The target was a NEAT domain-containing protein from Bacillota.

Target sequence: MSKFKRFLAVFLAAAMTLSGASYADDAVPAETAETGTDAVAPISNNYYNTPIARLTNKGNGKMSIYFSITAKYKMKKLGATSVNIYKNGKFYTYFFYSQSGWEDIMAYNTTSMSFTKSYTGSTGASYYVVVAAFAYNGSSEKSEQAITNTINT

Starting minibinder sequence: DKEIFELMKKMEELVEEAKKESKEDAKEVLKILKKIKKKVKSEEVRNAIRSNIDNIENYLKKQ

Predicted starting complex, target first:
């Protein structure tokens, strides 16, 4: 657990510095960050049905990013926290719902939402998109990756 | 903005490297990311950490 632990510690320290975290020494993790899914229940997700994410090639490097999610009940927040662009198999860039022009990837007080966003990439590359699906019911949250098909521009 | 992009890129690289090394290394990175997420106040940094947590959890679910 060698050099990998050392690199991890340095990068995570940088993340805490960037965020302005005030507590560095928590002796015990406050919680093991359980998903909230009970082992007894056969239901793997009590928040939403499987999200749908799809990428459509529009030509000339342009693409359309579709996402849809249907909650099992009304959510305070429902949608995507981020849209993450992968170019040629590598993380390339991202967009958060807090960014100008991307607020519409999150919806509020609803049982369903969908969006379609445009992105212009390079021609002659492969792209796929990872949508960070998210639901918050007012007390607990659930998230997962919704991964699109790959297109070749 | 640049600093958050670089943080996301480095976290993604570490996550992918841990997954290549072992399931145990991926689990260790997951544990640390969850601990740090609880202490981070910035919504953007929290979202970046959440994205990487989801990546690792998806990988572990497929194992």
């Amino acid at each position: 657990m060698s050099k990998f632990k050392r690199f991890l510690a340095v990068f995570l320290a940088a993340a805490m510095t960037l965020s302005g975290a005030s507590y560095a020494d928590d002796a015990v993790p406050a919680e093991t960050a359980e998903t909230g899914t009970d082992a007894v229940a056969p239901i793997s997700n009590n928040y939403y049905n499987t999200p749908i994410a799809r990428l459509t090639n529009k030509g000339n490097g342009k693409m359309s990013i579709y996402f849809s999610i249907t909650a099992k009940y009304k959510m305070k927040k429902l949608g995507a926290t981020s849209v993450n662009i992968y170019k040629n198999g590598k993380f390339y860039t991202y967009f958060f719902y807090s960014q100008s022009g991307w607020e519409d990837i999150m919806a509020y007080n609803t049982t369903s939402m969908s969006f379609t966003k445009s992105y212009t990439g390079s021609t002659g590359a492969s792209y796929y998109v990872v949508v960070a699906a998210f639901a918050y019911n007012g007390s607990s949250e659930k998230s997962e990756q919704a991964i699109t098909n790959t297109i070749n521009t | 903005d640049k600093e958050i992009f670089e943080l996301m890129k480095k976290m993604e690289e570490l996550v992918e490297e841990a997954k290549k090394e072992s399931k145990e290394d991926a689990k260790e990175v997951l544990k640390i990311l969850k601990k740090i997420k609880k202490k981070v106040k910035s919504e953007e940094v929290r979202n970046a950490i959440r994205s990487n947590i989801d990546n690792i959890e998806n990988y572990l679910k497929k194992q």

Every structure and binding outcome described here came from computation, and none was measured.

## Variant 1: L7F

Following L7F, the target was predicted to be bound far better than by the starting design. Leu7, in the binder's first helix, had rested against target Leu18. Phenylalanine kept that contact and reached Phe11 and Ala15 on the same target helix, plausibly covering this hydrophobic surface more fully. The pose also shifted, bringing binder Lys10 to target Val10 and binder Glu13 to target Phe7, while binder Lys37 lost its salt bridge to target Glu141. This variant became the incumbent.

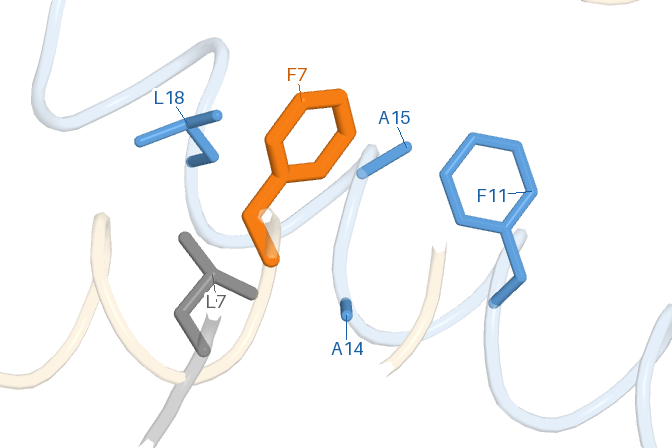
L7F, with the old side chain in gray, the new one in orange, and target Phe11, Ala14, Ala15 and Leu18 in blue. These views use one predicted model apiece and draw its polar contacts as dashes; some don't hold up in repeat predictions, and the text doesn't count them.

## Variant 2: N55R

N55R was annotated as probably neutral for binding. Asn55, in the binder's third helix, had only grazed target Gln145, whereas the longer arginine formed a hydrogen bond to target Tyr86. Small contacts came and went elsewhere. An exposed hydrogen bond competes with water, which may explain why this one added so little. The incumbent stayed.

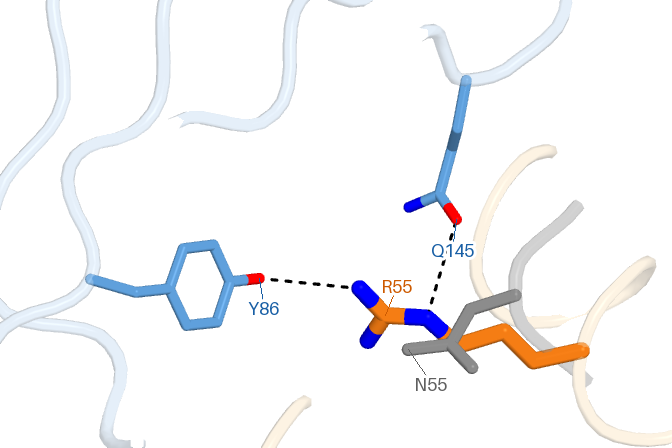
N55R with target Tyr86 and Gln145.

## Variant 3: S51T

With S51T, the modelled association with the target deteriorated. Ser51, in the binder's third helix, had made hydrogen bonds with target Gln145, including one involving the backbone. Threonine merely lay against that residue. Although it retains a hydroxyl, its extra methyl group probably disturbed the close geometry that hydrogen bonding requires. Serine was kept.

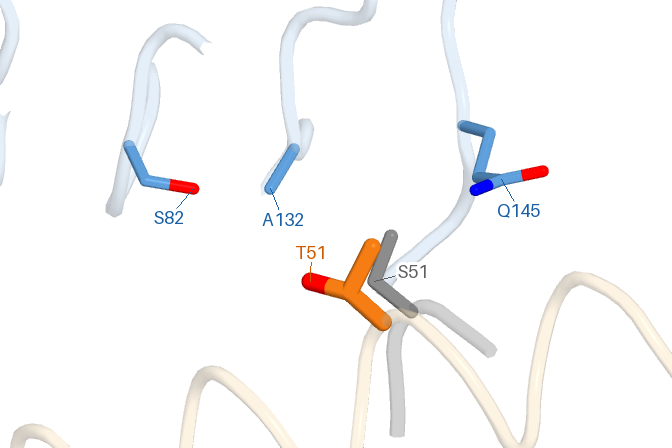
S51T with target Ser82, Ala132 and Gln145.

## Variant 4: E43K/D54E

E43K/D54E was evaluated for its predicted effect on binding, and the call was strongly unfavorable. In the binder's third helix, Glu43 had formed a salt bridge with target Lys77 and a hydrogen bond with target Tyr97, while Asp54 had hydrogen-bonded to target Ser143. The variant could not be placed reliably on the target. Reversing the charge beside Lys77 was a plausible cause, but lengthening the acid at position 54 could also have contributed. Neither mutation was kept.

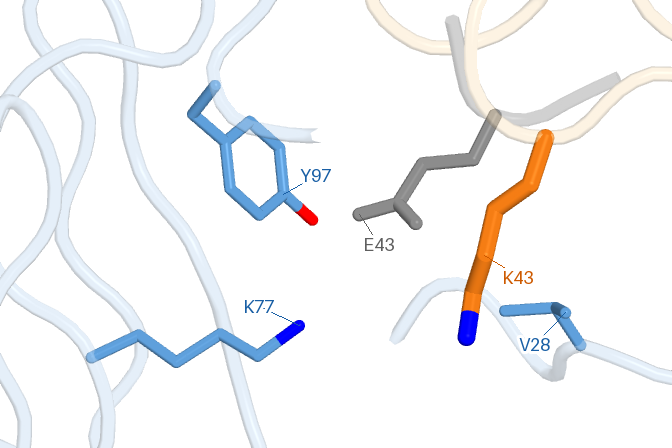
E43K with target Val28, Lys77 and Tyr97.

## Variant 5: E28I

For E28I, the direction of predicted binding was upward. Glu28, in the binder's second helix, had lain against target Phe4 and formed a salt bridge with target Lys5. Isoleucine gave up the ion pair and kept the contact with the ring. A nonpolar neighbor for Phe4 may have been worth more than an exposed salt bridge, although no new contact confirmed this. E28I joined the incumbent.

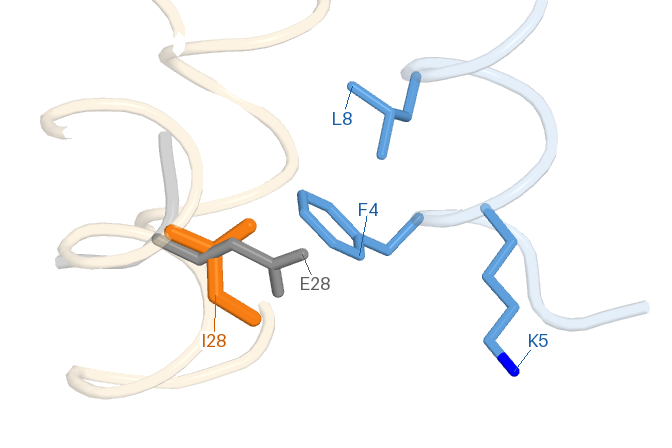
E28I with target Phe4, Lys5 and Leu8.

## Variant 6: D25Q

By the model's reckoning, the D25Q variant was a far weaker binder than the incumbent. Aspartate and glutamine both touched target Phe4 from the binder's second helix, so the local contact explained little. The pose shifted, however, and binder Ile4, Phe5 and Met8 lost contacts with target Phe96, Tyr94 and Phe91, respectively. Slipping off these aromatic strand residues probably outweighed new contacts around target Tyr97 to Gln99. The incumbent stayed.

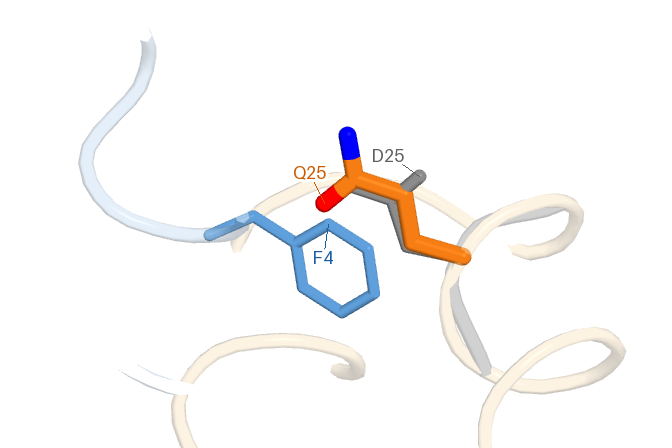
D25Q with target Phe4, with the old binder superimposed on the new pose.

## Variant 7: A48K

Following A48K, the target was expected to be bound far worse than by the incumbent. Ala48, in the binder's third helix, had sat against target Phe96. Lysine instead reached target Phe91 and hydrogen-bonded to target Asn84, while binder Ile4 and Met8 also lost Phe96. The long, charged side chain seemed to disrupt a hydrophobic cluster that had accommodated a methyl group. Alanine was retained.

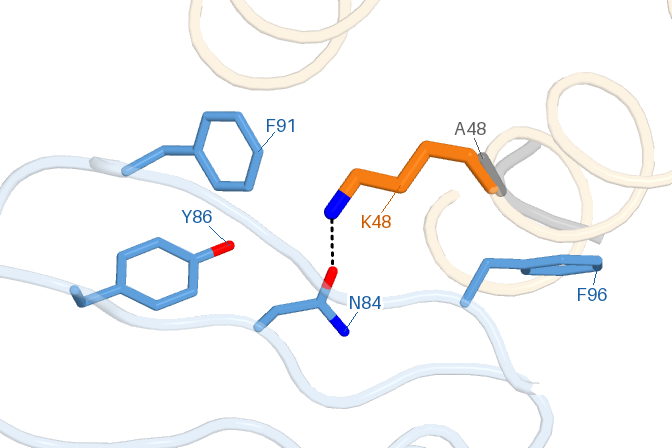
A48K with target Asn84, Tyr86, Phe91 and Phe96.

## Variant 8: N47D

N47D was annotated as probably a much worse binder. Asn47, in the binder's third helix, had rested against target Thr81, and with aspartate no dependable binding mode emerged. The two side chains are nearly identical in shape, so the likely problem was the added negative charge or the loss of the amide's hydrogen-bond donor. The mutation was dropped.

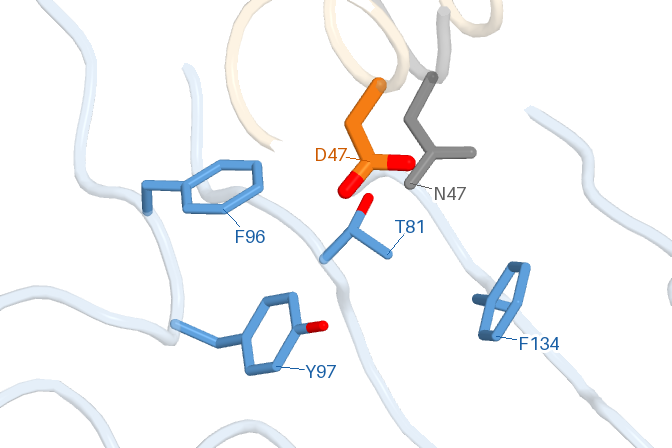
N47D with target Thr81, Phe96, Tyr97 and Phe134.

## Variant 9: L33Y

With L33Y, the computed association deteriorated sharply. Leu33, in the binder's second helix, had been in contact with target Phe11, and the tyrosine variant had no well-defined position on the target. A rigid ring with a polar tip may have fitted poorly in the space left for leucine, or disturbed the binder's own helix packing. Leucine remained.

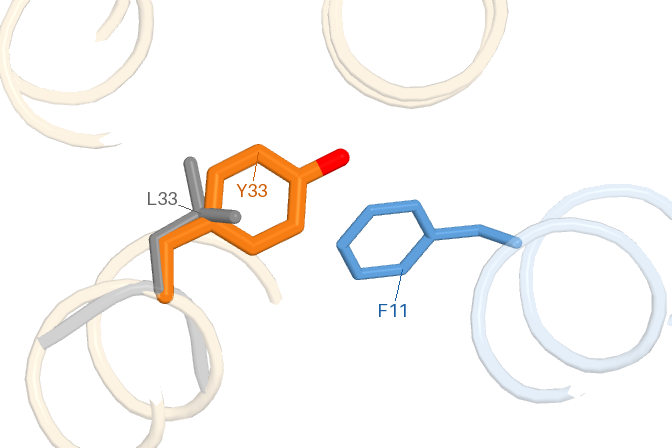
L33Y with target Phe11, with the variant superimposed on the earlier design's pose.

## Variant 10: K10A

When K10A was evaluated, the predicted effect on binding was favorable. Lys10, in the binder's first helix, had touched target Val10, Phe11 and Ala14. Alanine retained Val10 and Phe11, and elsewhere binder Ala48 lost target Phe96. The gain therefore did not come from additional contacts. It may have reflected the removal of a flexible, charged group from a nonpolar surface, along with alanine's preference for helices. K10A was carried forward.

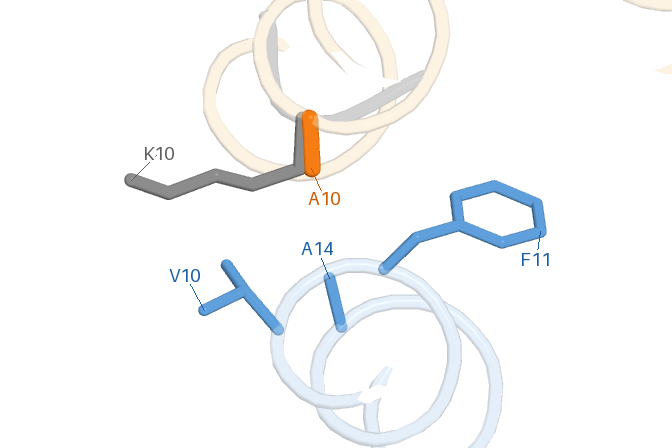
K10A with target Val10, Phe11 and Ala14.

## Variant 11: D25Q/K61L

For D25Q/K61L, predicted binding moved upward. Binder Gln25 touched target Phe4, as aspartate had. Near the end of the binder's third helix, Lys61 had brushed target Val40, and leucine brushed both Val40 and Ala41, a nonpolar stretch of loop. Binder Glu12 also gained target Tyr86. These small changes did not clearly explain the result. D25Q alone had fared badly, but before K10A was present, so the gain could not be assigned to K61L alone. Both mutations entered the incumbent.

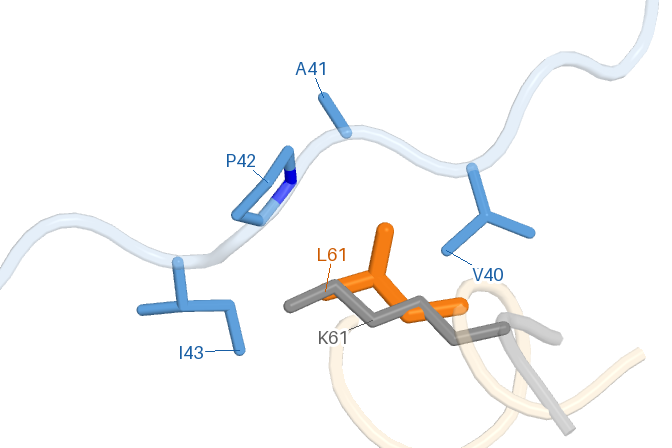
K61L with target Val40, Ala41, Pro42 and Ile43.

## Variant 12: E43Q

The model rated the E43Q variant a far weaker binder than the incumbent. Binder Glu43 had held the salt bridge to target Lys77 and the hydrogen bond to target Tyr97. Glutamine lost these and lay against target Phe134, while binder Arg50 lost its own salt bridge to target Glu141. Since glutamine preserves size but removes charge, the carboxylate itself appeared to matter, consistent with the result for E43K/D54E. Glutamate was kept.

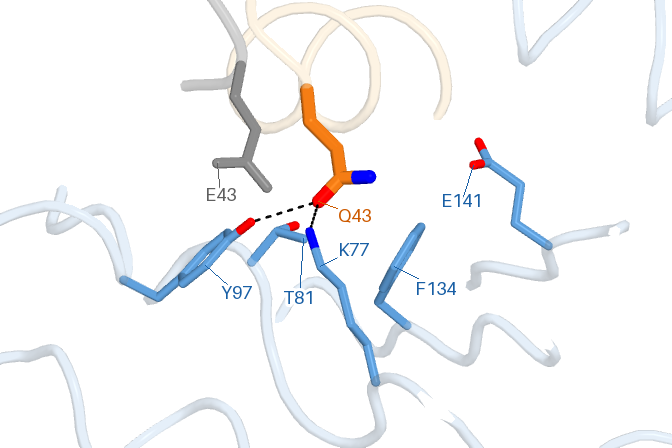
E43Q with target Lys77, Thr81, Tyr97, Phe134 and Glu141.

## Variant 13: I36L

Following I36L, the target was predicted to be bound about as well as by the incumbent. Ile36, in the binder's second helix, had contacted target Phe11 and Tyr23, and leucine retained only Phe11. Hydrophobic bulk beside Phe11 apparently mattered more than the branching pattern or the contact with the Tyr23 loop. The incumbent was unchanged.

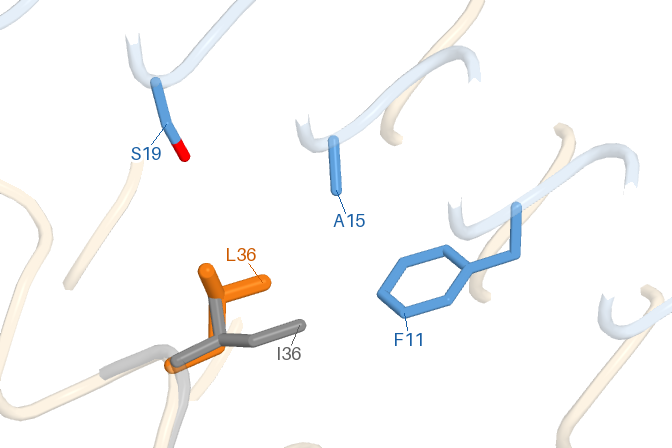
I36L with target Phe11, Ala15 and Ser19, with the old binder superimposed on the new pose.

## Variant 14: E44R

E44R was annotated as probably a far worse binder. Glu44, in the binder's third helix, had lain against target Phe96 and Ser98 and hydrogen-bonded to Ser98. Arginine kept the Phe96 contact and a hydrogen bond to Ser98, yet the pose shifted. Binder Lys9 lost target Phe91, and binder Ile36 and Lys39 lost target Tyr23. The larger, oppositely charged residue seemed to preserve its local interactions at the expense of distant ones. It was not adopted.

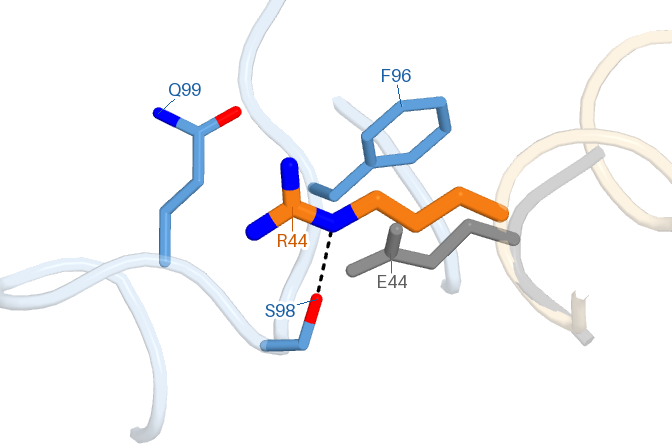
E44R with target Phe96, Ser98 and Gln99.

## Variant 15: I32F

With I32F, the predicted association deteriorated. Ile32, in the binder's second helix, had touched target Leu8 and Ala27. Phenylalanine kept these and added target Phe11, Leu12 and Pro29, so the contacts alone did not account for the decline. The ring may have crowded a space that isoleucine already filled adequately, since touching more residues need not mean fitting them better. Isoleucine stayed.

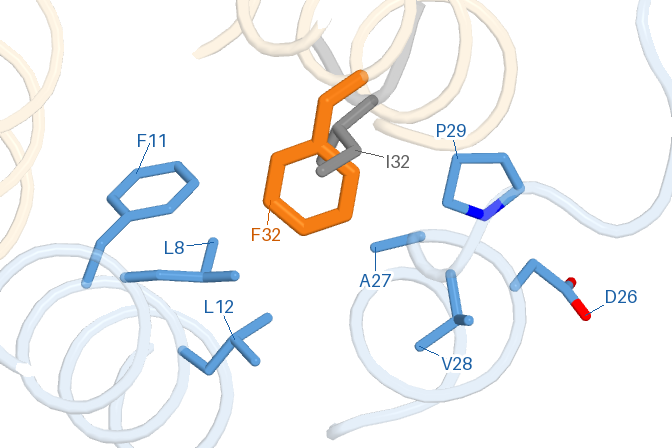
I32F with target Leu8, Phe11, Leu12, Ala27 and Pro29.

## Variant 16: N47L

N47L was assessed for its effect on modelled binding, and the call was unfavorable. Leucine retained binder Asn47's contact with target Thr81 and added target Phe134, and binder Arg46 gained a salt bridge to target Glu141. However, binder Glu43 lost its hydrogen bond to target Tyr97, and binder Glu12 lost target Tyr86. Together with N47D, this suggested that the site suited a neutral amide better than a charged or nonpolar group of similar size. Asparagine was retained.

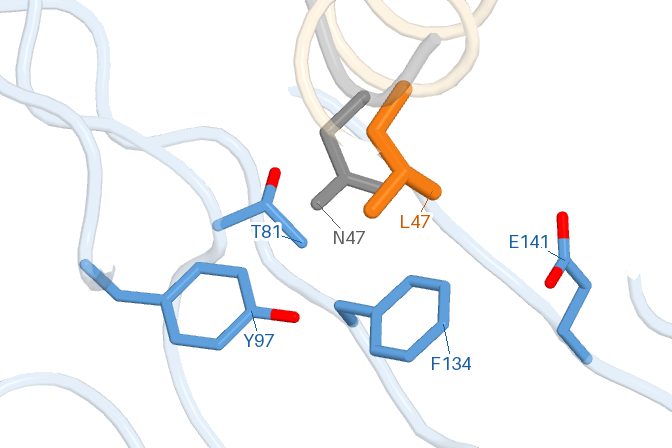
N47L with target Thr81, Tyr97, Phe134 and Glu141.

## Variant 17: E6M/I28L

For E6M/I28L, the direction of predicted binding was steeply downward. Methionine at binder position 6, in the first helix, only skimmed target Ala14, as glutamate had. Leucine at position 28 met target Phe4 more fully than Ile28, which by then only brushed Phe4 and Pro29. The pose shifted, pulling binder Ile4 from target Tyr94 and Phe96, and binder Phe5 from target Phe91. This resembled the slippage with D25Q alone, but neither mutation could be singled out. Both were discarded.

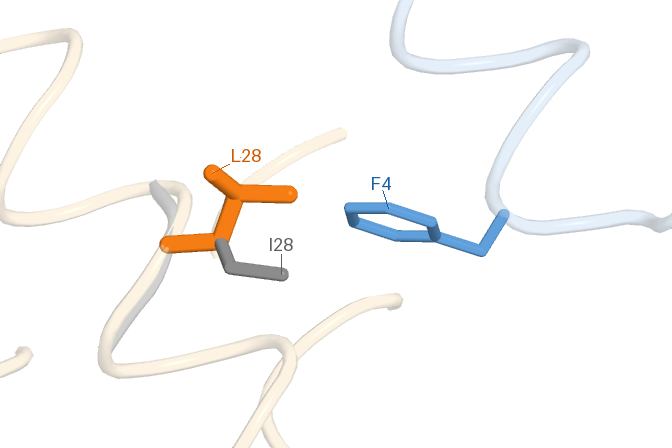
I28L with target Phe4, with the old binder superimposed on the new pose.

## Variant 18: R50K

By the model's reckoning, the R50K variant was a weaker binder than the incumbent. Arg50, in the binder's third helix, had lain against target Phe134 and Ser143 and formed a salt bridge with target Glu141. Lysine kept only a faint contact with Ser143, and binder Ser51 lost its backbone hydrogen bond with target Gln145. Positive charge alone was apparently insufficient without arginine's reach and flat guanidinium group. Arginine was kept.

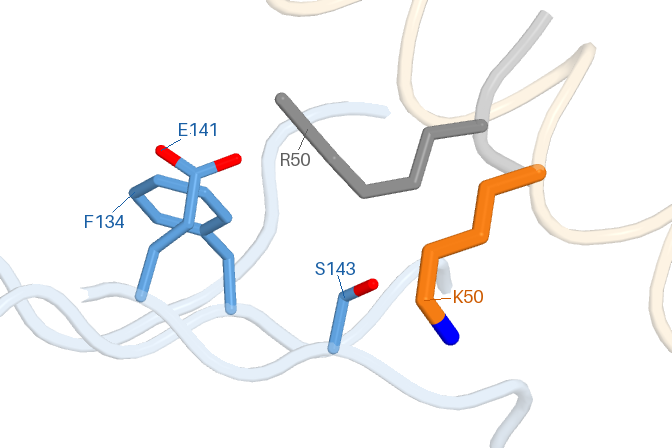
R50K with target Phe134, Glu141 and Ser143.

## The final design

The best design overall was variant 11, carrying L7F/K10A/D25Q/E28I/K61L. It had a confidently modelled interface and was predicted to bind far better than the starting design.

Final sequence: DKEIFEFMKAMEELVEEAKKESKEQAKIVLKILKKIKKKVKSEEVRNAIRSNIDNIENYLLKQ

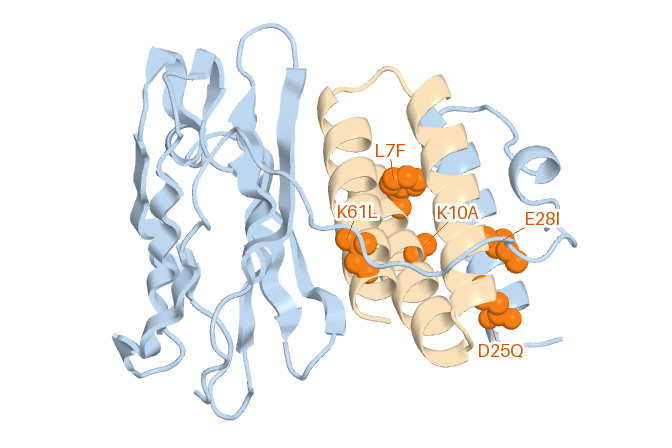
The final complex, with the target in pale blue, the binder in pale orange, and side chains that differ from the start as orange spheres.

## What the predictions favored

Against the target helix bearing Phe4, Leu8, Phe11 and Leu18, the predictions favored nonpolar binder residues of suitable size: an aromatic ring at position 7, alanine at 10, isoleucine at 28, and aliphatic side chains at 32, 33 and 36. On the target's strands, Phe91, Tyr94 and Phe96 were covered by binder Ile4, Phe5 and Met8, and several of the largest predicted losses accompanied disruption of this cluster.

The binder's third helix needed specific polar groups. The predictions favored Glu43 for target Lys77 and Tyr97, Glu44 beside Ser98, neutral Asn47 beside Thr81, Arg50 for Phe134 and Glu141, and small Ser51 for Gln145. They disfavored aromatic rings at binder positions 32 and 33, long positive side chains at 44 and 48, removal of the charge at 43, and even conservative replacements at 47, 50 and 51.